The starting design is a 91-residue, four-helix minibinder that sits against the strands and neighbouring loops of a bacterial BrnT family toxin.

Target sequence: MQLVWDENKNTSNKIKHKVSFELASLVFDDPFHLSVLDRIENGEERWQTLGLVGNVVVLLVAHSFVEQDDDEMIRIISARKATKKERQRYEEGR

Starting binder sequence: MIFGPVAEKRRRFRRAGLSERAFAEVILEAREEADRRVPPDVSYDVYAENFFRAVEAALRRRGADGPAVMAVLRELKREAEEQIERRRARR

The two are predicted to dock like this:
């Protein structure tokens, strides 16, 4: 699976949310990550993925998803720490 | 809601005959329907049941509910149920 991003957006995301896209990419290594299709805009799927990073923090990662033949490409658009509600949804059983 | 890698699930449906466009549209419609049917604070098993029922309904509305596609849907439902159980075991 290929992960890509705009480095200028990575920089602004670090300033605004204190989360790098390098860190955000680790969400996809969480075997319990879950994804929601937020919308389809101009033929582009806009997804939100929740995952636990480093056993300490749940992140919400906004990304697009484009598949060409059997190749998957995910472009990270923004990332932030999950809200209380989003963490509860990720953790189920509260 | 989709547990784990979306790309892998897209590929399984495509091999069963569901186009990438139809997949995305079905998933979006199903999410919107499940969100209307259940409060956001229900357990994952209640939400998942409503979501997969909505996926099936959306496939039927499109005439895309052939045996191969429905077999993939059943597999994904079972996998989601397993993920829900594994999350409970982490508590």
């Amino acid at each position: 699976m290929q992960l890509v991003w705009d480095e200028n957006k990575n920089t602004s995301n670090k300033i605004k949310h204190k989360v790098s896209f390098e860190l955000a990419s680790l969400v996809f290594d969480d075997p319990f990550h879950l994804s929601v299709l937020d919308r389809i805009e101009n033929g582009e799927e806009r997804w939100q993925t929740l995952g636990l990073v480093g056993n300490v923090v749940v992140l919400l990662v906004a990304h697009s998803f484009v598949e060409q033949d059997d190749d998957e490409m995910i472009r990270i658009i923004s990332a932030r720490k999950a809200t209380k509600k989003e963490r509860q949804r990720y953790e189920e059983g509260r | 809601m989709i547990f784990g890698p979306v790309a892998e699930k897209r590929r399984r449906f495509r091999r069963a005959g569901l186009s990438e466009r139809a997949f995305a549209e079905v998933i979006l419609e199903a999410r919107e329907e499940a969100d209307r049917r259940v409060p956001p604070d229900v357990s994952y098993d209640v939400y998942a049941e409503n979501f997969f029922r909505a996926v099936e309904a959306a496939l039927r509305r499109r005439g895309a509910d052939g045996p191969a596609v429905m077999a993939v849907l059943r597999e994904l439902k079972r996998e989601a149920e397993e993920q829900i159980e594994r999350r409970r075991a982490r508590r």

The binder's opening loop pairs its backbone with target H33 and S35. Helix 1 faces the target's aromatic W47 and F65 and several glutamates, while helix 2 covers target L37 and I40. Helix 3 reaches target R89, and helix 4 lies over target F32. All structures and outcomes here are computed, and none has been checked by experiment.

Each step makes one mutation in the best design so far, beginning with the starting binder. A mutation is carried forward only if its predicted effect is positive.

Problem 1. What does R10E do in helix 1?

Solution. The predicted effect is strongly negative. R10 forms salt bridges with target E45 and E67 and rests on F65. Glutamate probably turns that attraction into repulsion, and the variant has no reliable modelled position on the target.

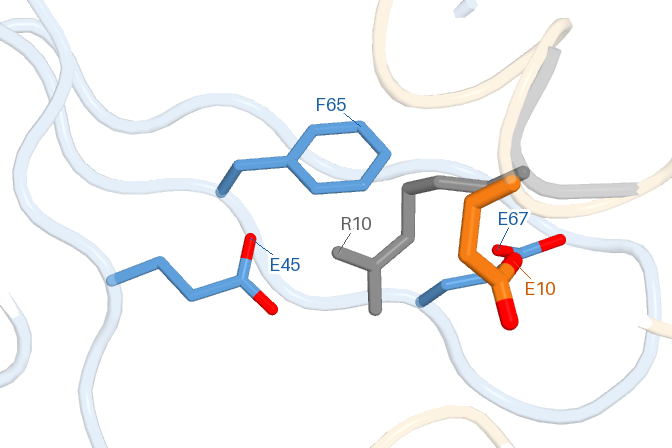
R10E is overlaid on the earlier pose near target E45, F65 and E67, with the old side chain gray, the new one orange and target residues blue. The close-ups each come from a single predicted structure, whose polar contacts are dashed; the discussion ignores those that don't recur across predictions.

Problem 2. How does R87Y fare in helix 4?

Solution. It has a large negative predicted effect. R87 lies against target F32 and hydrogen-bonds to the backbone of F32 and Y90. Tyrosine's contacts are uncertain, but its single hydroxyl is unlikely to replace arginine's several donors.

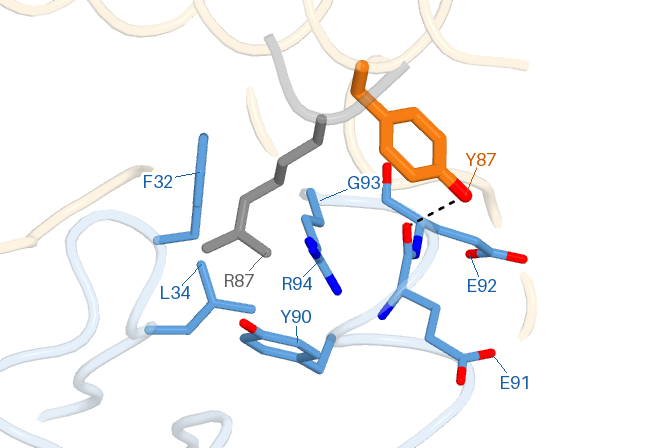
R87Y is shown with target F32, L34 and Y90.

Problem 3. What follows from R31D in helix 2?

Solution. The predicted effect is sharply negative. R31 touches target V36 and hydrogen-bonds to the backbone of L37 and D38. The variant cannot be placed with confidence, plausibly because aspartate is short, lacks a side-chain donor and brings negative charge near target D38.

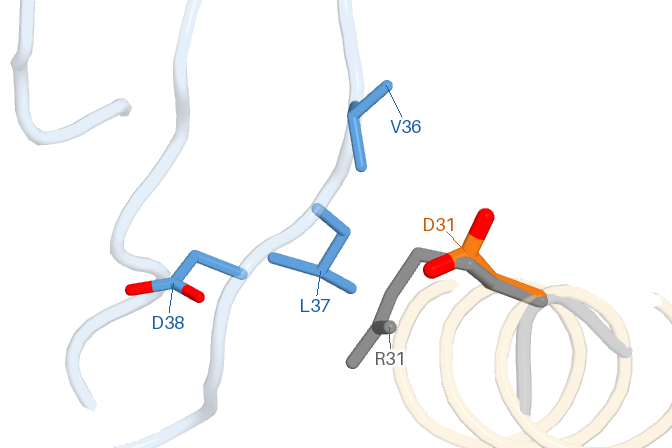
R31D is overlaid on the earlier pose beside target V36, L37 and D38.

Problem 4. What happens with L28K, also in helix 2?

Solution. A strongly negative effect is predicted. L28 sits against target L37 and I40. Lysine would put a charge on this hydrophobic patch, which may explain why no dependable complex emerges.

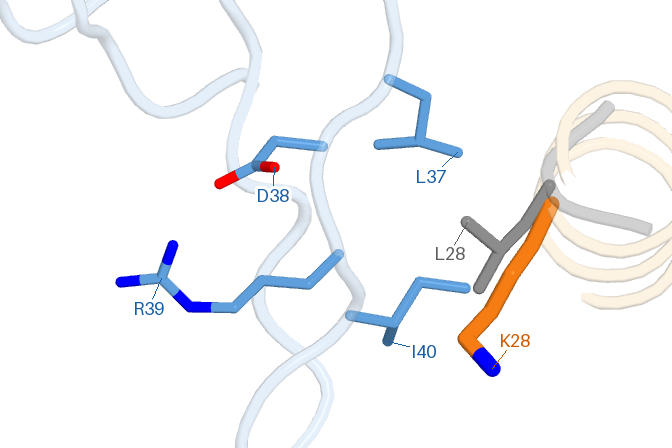
L28K is superimposed on the earlier pose near target L37 and I40.

Problem 5. How does R10N, a neutral replacement in helix 1, compare with the start?

Solution. Its predicted effect is strongly negative. Asparagine cannot form R10's salt bridges to target E45 and E67, and the binder's placement becomes uncertain. Losing arginine's charge and reach appears costly even without charge reversal.

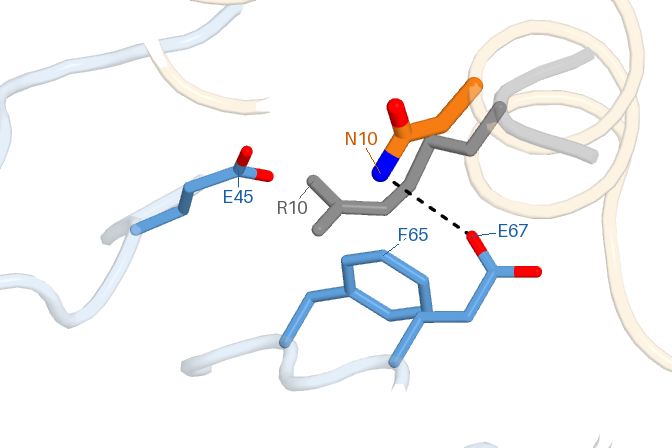
R10N appears with target E45, F65 and E67.

Problem 6. What does G4Y do in the opening loop?

Solution. The predicted effect is large and negative. G4 hydrogen-bonds through its backbone to target H33, whereas the variant has no trustworthy pose. A side chain may crowd this close approach or disfavor a backbone shape that glycine allows.

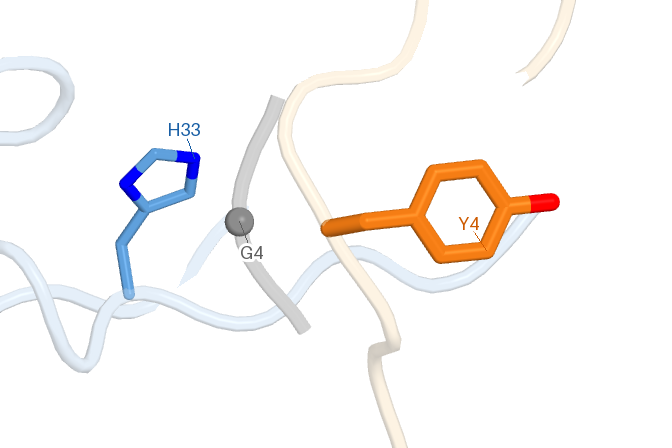
G4Y is overlaid on the earlier pose beside target H33.

Problem 7. How does P5L fare one position along?

Solution. Here the predicted effect is strongly negative. P5 rests against target H33, and leucine's contacts cannot be assigned. Proline's ring restricts the backbone, so it may hold the loop in shape for pairing.

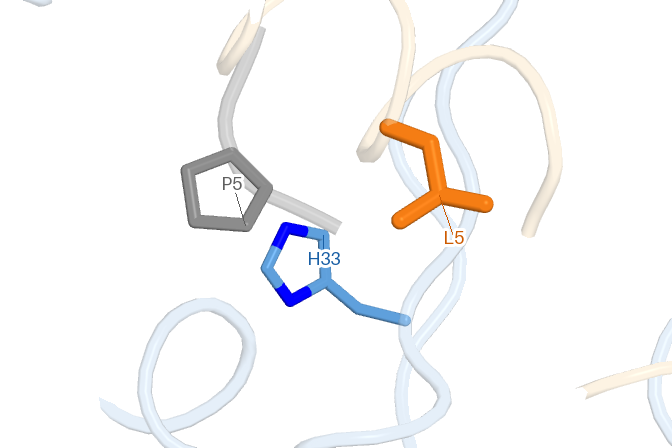
P5L is laid onto the earlier pose next to target H33.

Problem 8. What comes of A7Y in helix 1?

Solution. The predicted effect is negative. A7 touches target F65 and E72. The tyrosine variant is not reliably positioned, and the contacts do not explain why.

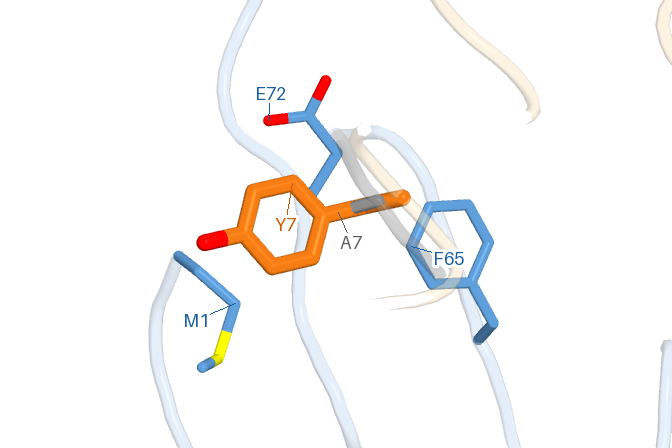
A7Y is shown with target M1, F65 and E72.

Problem 9. What does adding a hydroxyl through F3Y do in the opening loop?

Solution. A negative effect is predicted. F3 lies against target L34, a nonpolar contact that may suit an unmodified ring better. The variant's geometry is too uncertain to confirm this.

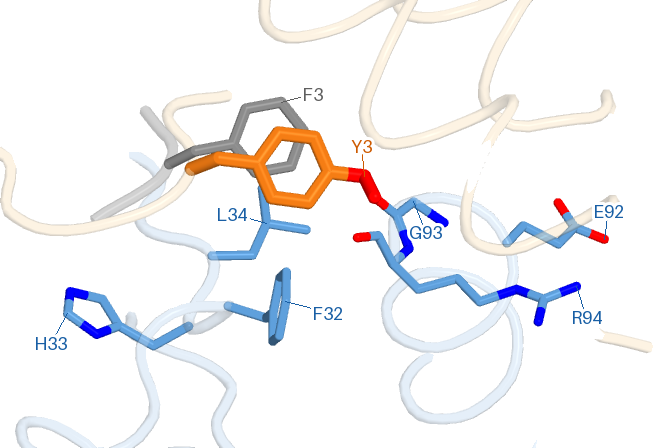
F3Y appears near target F32, H33 and L34.

Problem 10. How does R87F fare in helix 4?

Solution. The predicted effect is heavily negative. Phenylalanine cannot supply R87's hydrogen bonds to the backbone of target F32 and Y90, and no convincing arrangement results. Together with R87Y, this suggests that an aromatic ring does not compensate for those bonds.

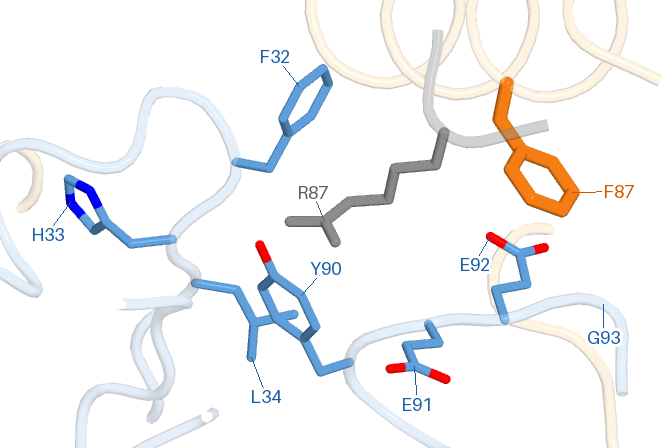
R87F is overlaid on the earlier pose near target F32, L34 and Y90.

Problem 11. What happens with P40D, in the loop between helices 2 and 3?

Solution. Its predicted effect is negative. P40 only grazes target R89, and aspartate's contacts are unresolved. So faint a contact explains little, though lost loop rigidity could contribute.

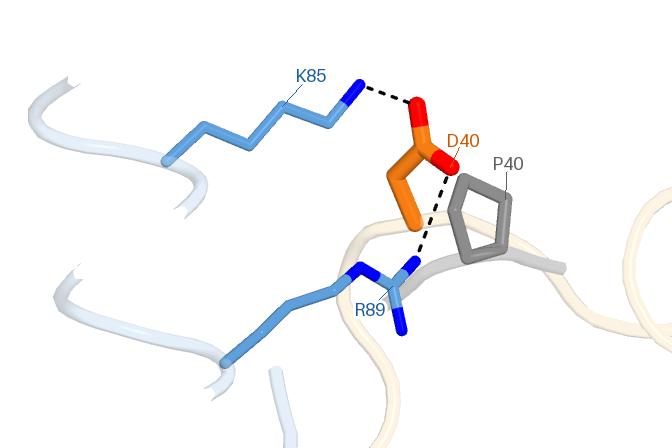
P40D is shown with target K85 and R89.

Problem 12. What does the charge reversal D45K do in helix 3?

Solution. The predicted effect is positive. Neither D45 nor K45 keeps a consistent contact with the target, although binder R10 now touches target E72. Direct contacts leave the gain unexplained, but lysine may better suit the target's overall negative charge. D45K is carried forward in the best design so far.

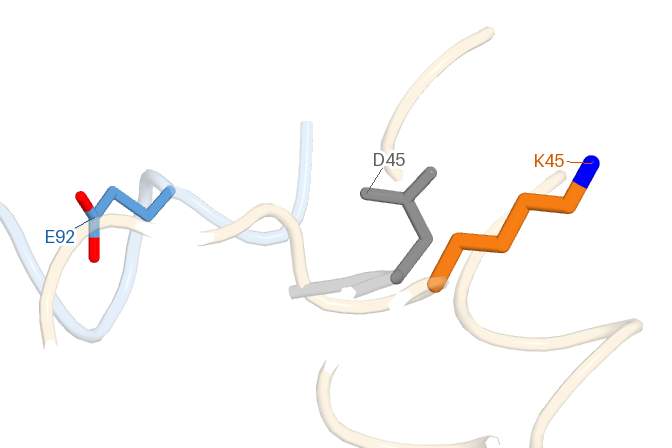
D45K is shown with target E92.

Problem 13. With D45K in place, what follows from V6S in helix 1?

Solution. A large negative effect is predicted. In the best design so far, V6 nestles against target W47 and F65. Small, polar serine probably covers these rings poorly, and the variant lacks a credible pose.

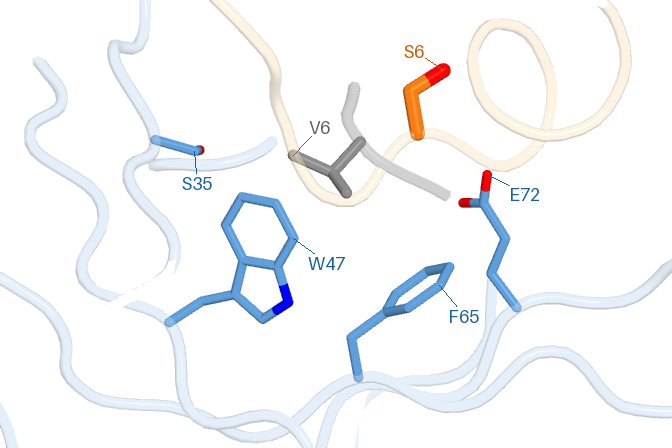
V6S appears with target S35, W47 and F65.

Problem 14. How does G4K fare in the opening loop?

Solution. The predicted effect is strongly negative. G4's backbone hydrogen bonds to target H33 give way to an uncertain placement. Since lysine and tyrosine fare alike, this position seems to favor having no side chain.

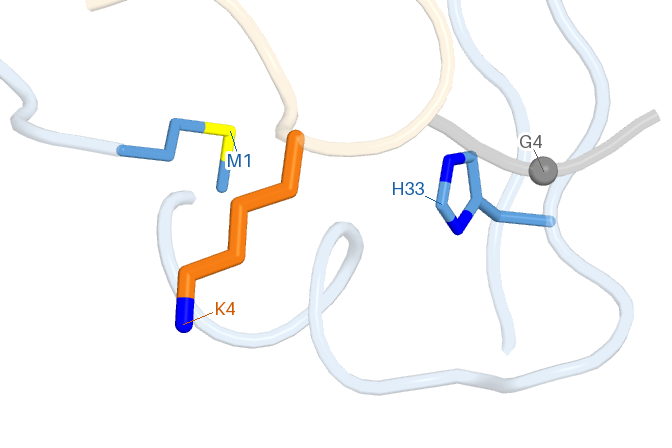
G4K is superimposed on the earlier pose near target M1 and H33.

Problem 15. What does L28V do in helix 2?

Solution. It has a sharply negative predicted effect. Valine is still hydrophobic but may be too short to span target L37 and I40 as leucine does, and it is less favorable in helices. With no reliable complex, these explanations cannot be separated.

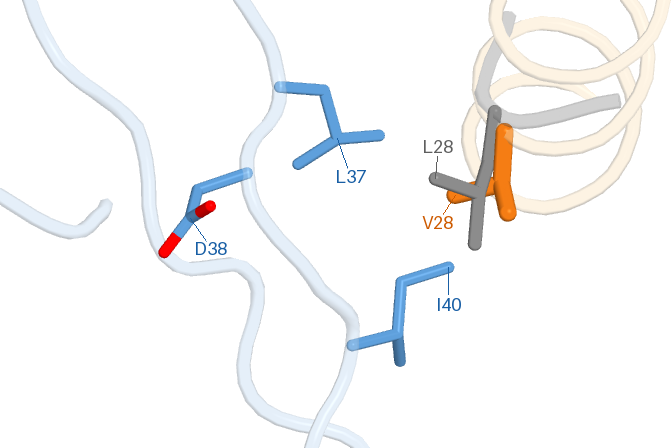
L28V is overlaid on the earlier pose beside target L37, D38 and I40.

Problem 16. What comes of A24Y, one turn earlier in helix 2?

Solution. The predicted effect is strongly negative. A24 fits against target E45. The variant's position is unclear, but a bulky ring may keep the helix from approaching as closely.

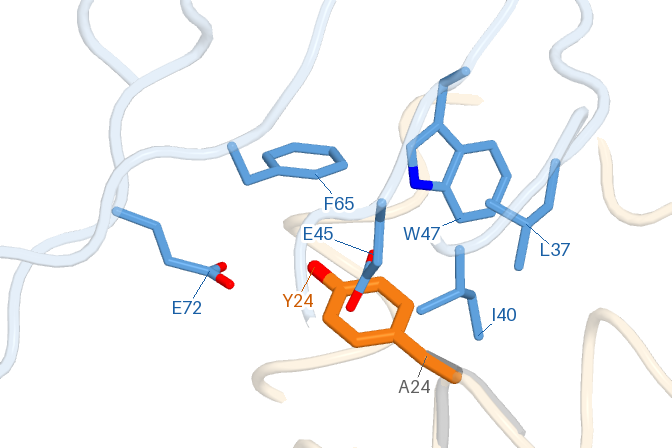
A24Y is laid onto the earlier pose near target I40, E45 and W47.

Problem 17. How does A7W fare in helix 1?

Solution. The predicted effect is strongly positive. In the best design so far, A7 only brushes target F65 and E72, whereas W7 reaches target M1, F28, H33, E72 and I74. Its broad indole ring appears to fill a largely hydrophobic site in a way that tyrosine does not. Elsewhere, binder F23 gains contact with target W47, while binder R10 stops touching target E72 and binder R14 loses a salt bridge to target E67. A7W is carried forward with D45K.

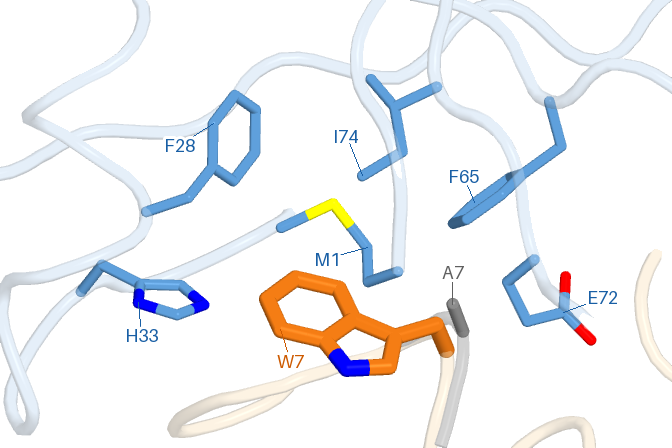
A7W is shown among target M1, F28, H33, F65, E72 and I74.

Problem 18. On the A7W/D45K design, what does R31Q do in helix 2?

Solution. A positive effect is predicted. R31 hydrogen-bonds to the backbone of target L37 and D38. Q31 keeps the L37 bond and lies against V36 and L37. Unlike aspartate, glutamine is neutral and retains a donor, which probably suits this strand. Binder A24 gains contact with target I40, and binder Q83 and R86 with target F32. Meanwhile, binder W7 loses contact with target E72, and binder R87 loses its packing and hydrogen bond at target G93. R31Q is carried forward.

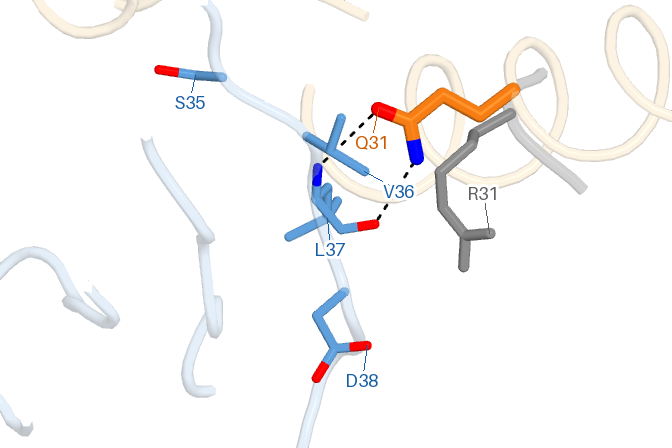
R31Q appears beside target V36, L37 and D38.

Problem 19. On the A7W/R31Q/D45K design, what happens with I2S in the opening loop?

Solution. The predicted effect is large and negative. I2 pairs its backbone with target S35 and leans on W47, while the variant cannot be placed reliably. Serine has the same backbone groups, so the missing hydrophobic side chain is the likely cause.

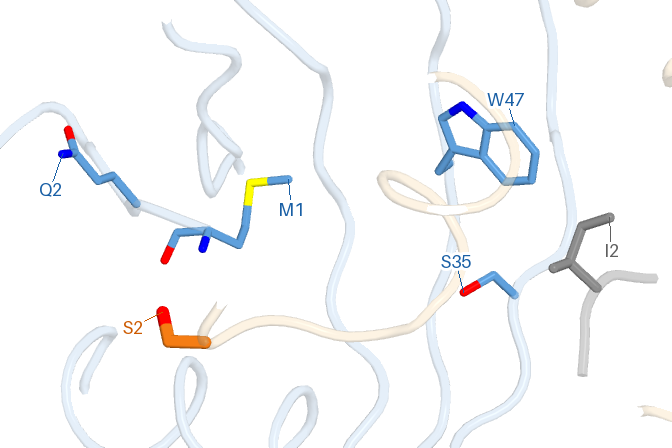
I2S is overlaid on the earlier pose near target S35 and W47.

The best design overall is A7W/R31Q/D45K. Its predicted effect relative to the start is strongly positive, and its interface is modelled with confidence.

Final binder sequence: MIFGPVWEKRRRFRRAGLSERAFAEVILEAQEEADRRVPPDVSYKVYAENFFRAVEAALRRRGADGPAVMAVLRELKREAEEQIERRRARR

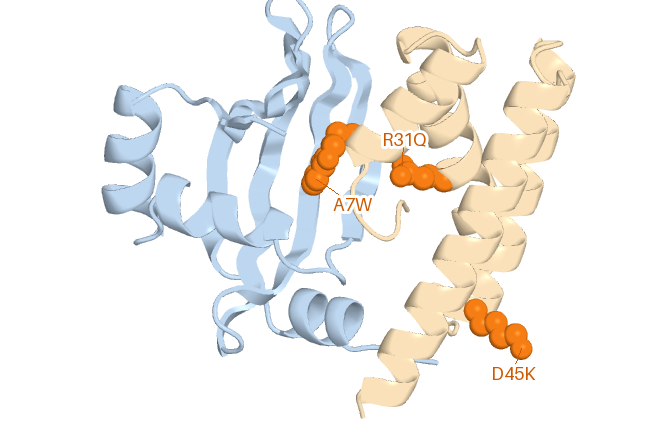
The final complex shows the target in pale blue and the binder in pale orange, with the A7W/R31Q/D45K side chains as orange spheres.

Against this target, the predictions favor a binder loop that pairs its backbone with target H33 and S35, with hydrophobic I2 and F3, glycine at position 4 and proline at 5. They also favor closely fitted nonpolar side chains: V6 against target W47 and F65, W7 reaching target F28 and I74, a small A24, and L28 across target L37 and I40.

Among polar residues, the predictions favor binder R10 facing the target's glutamates (E45 and E72 in the final design), with Q31 and R87 donating hydrogen bonds to the target backbone. Lysine is preferred to aspartate at binder position 45, despite making no lasting contact.

The binder changes they disfavor are serine at 2 or 6, tyrosine at 3 or 7, bulk at 4 or 24, lysine or valine at 28, aspartate at 31 and aromatic rings at 87, along with losing the positive charge at 10 or the prolines at 5 and 40.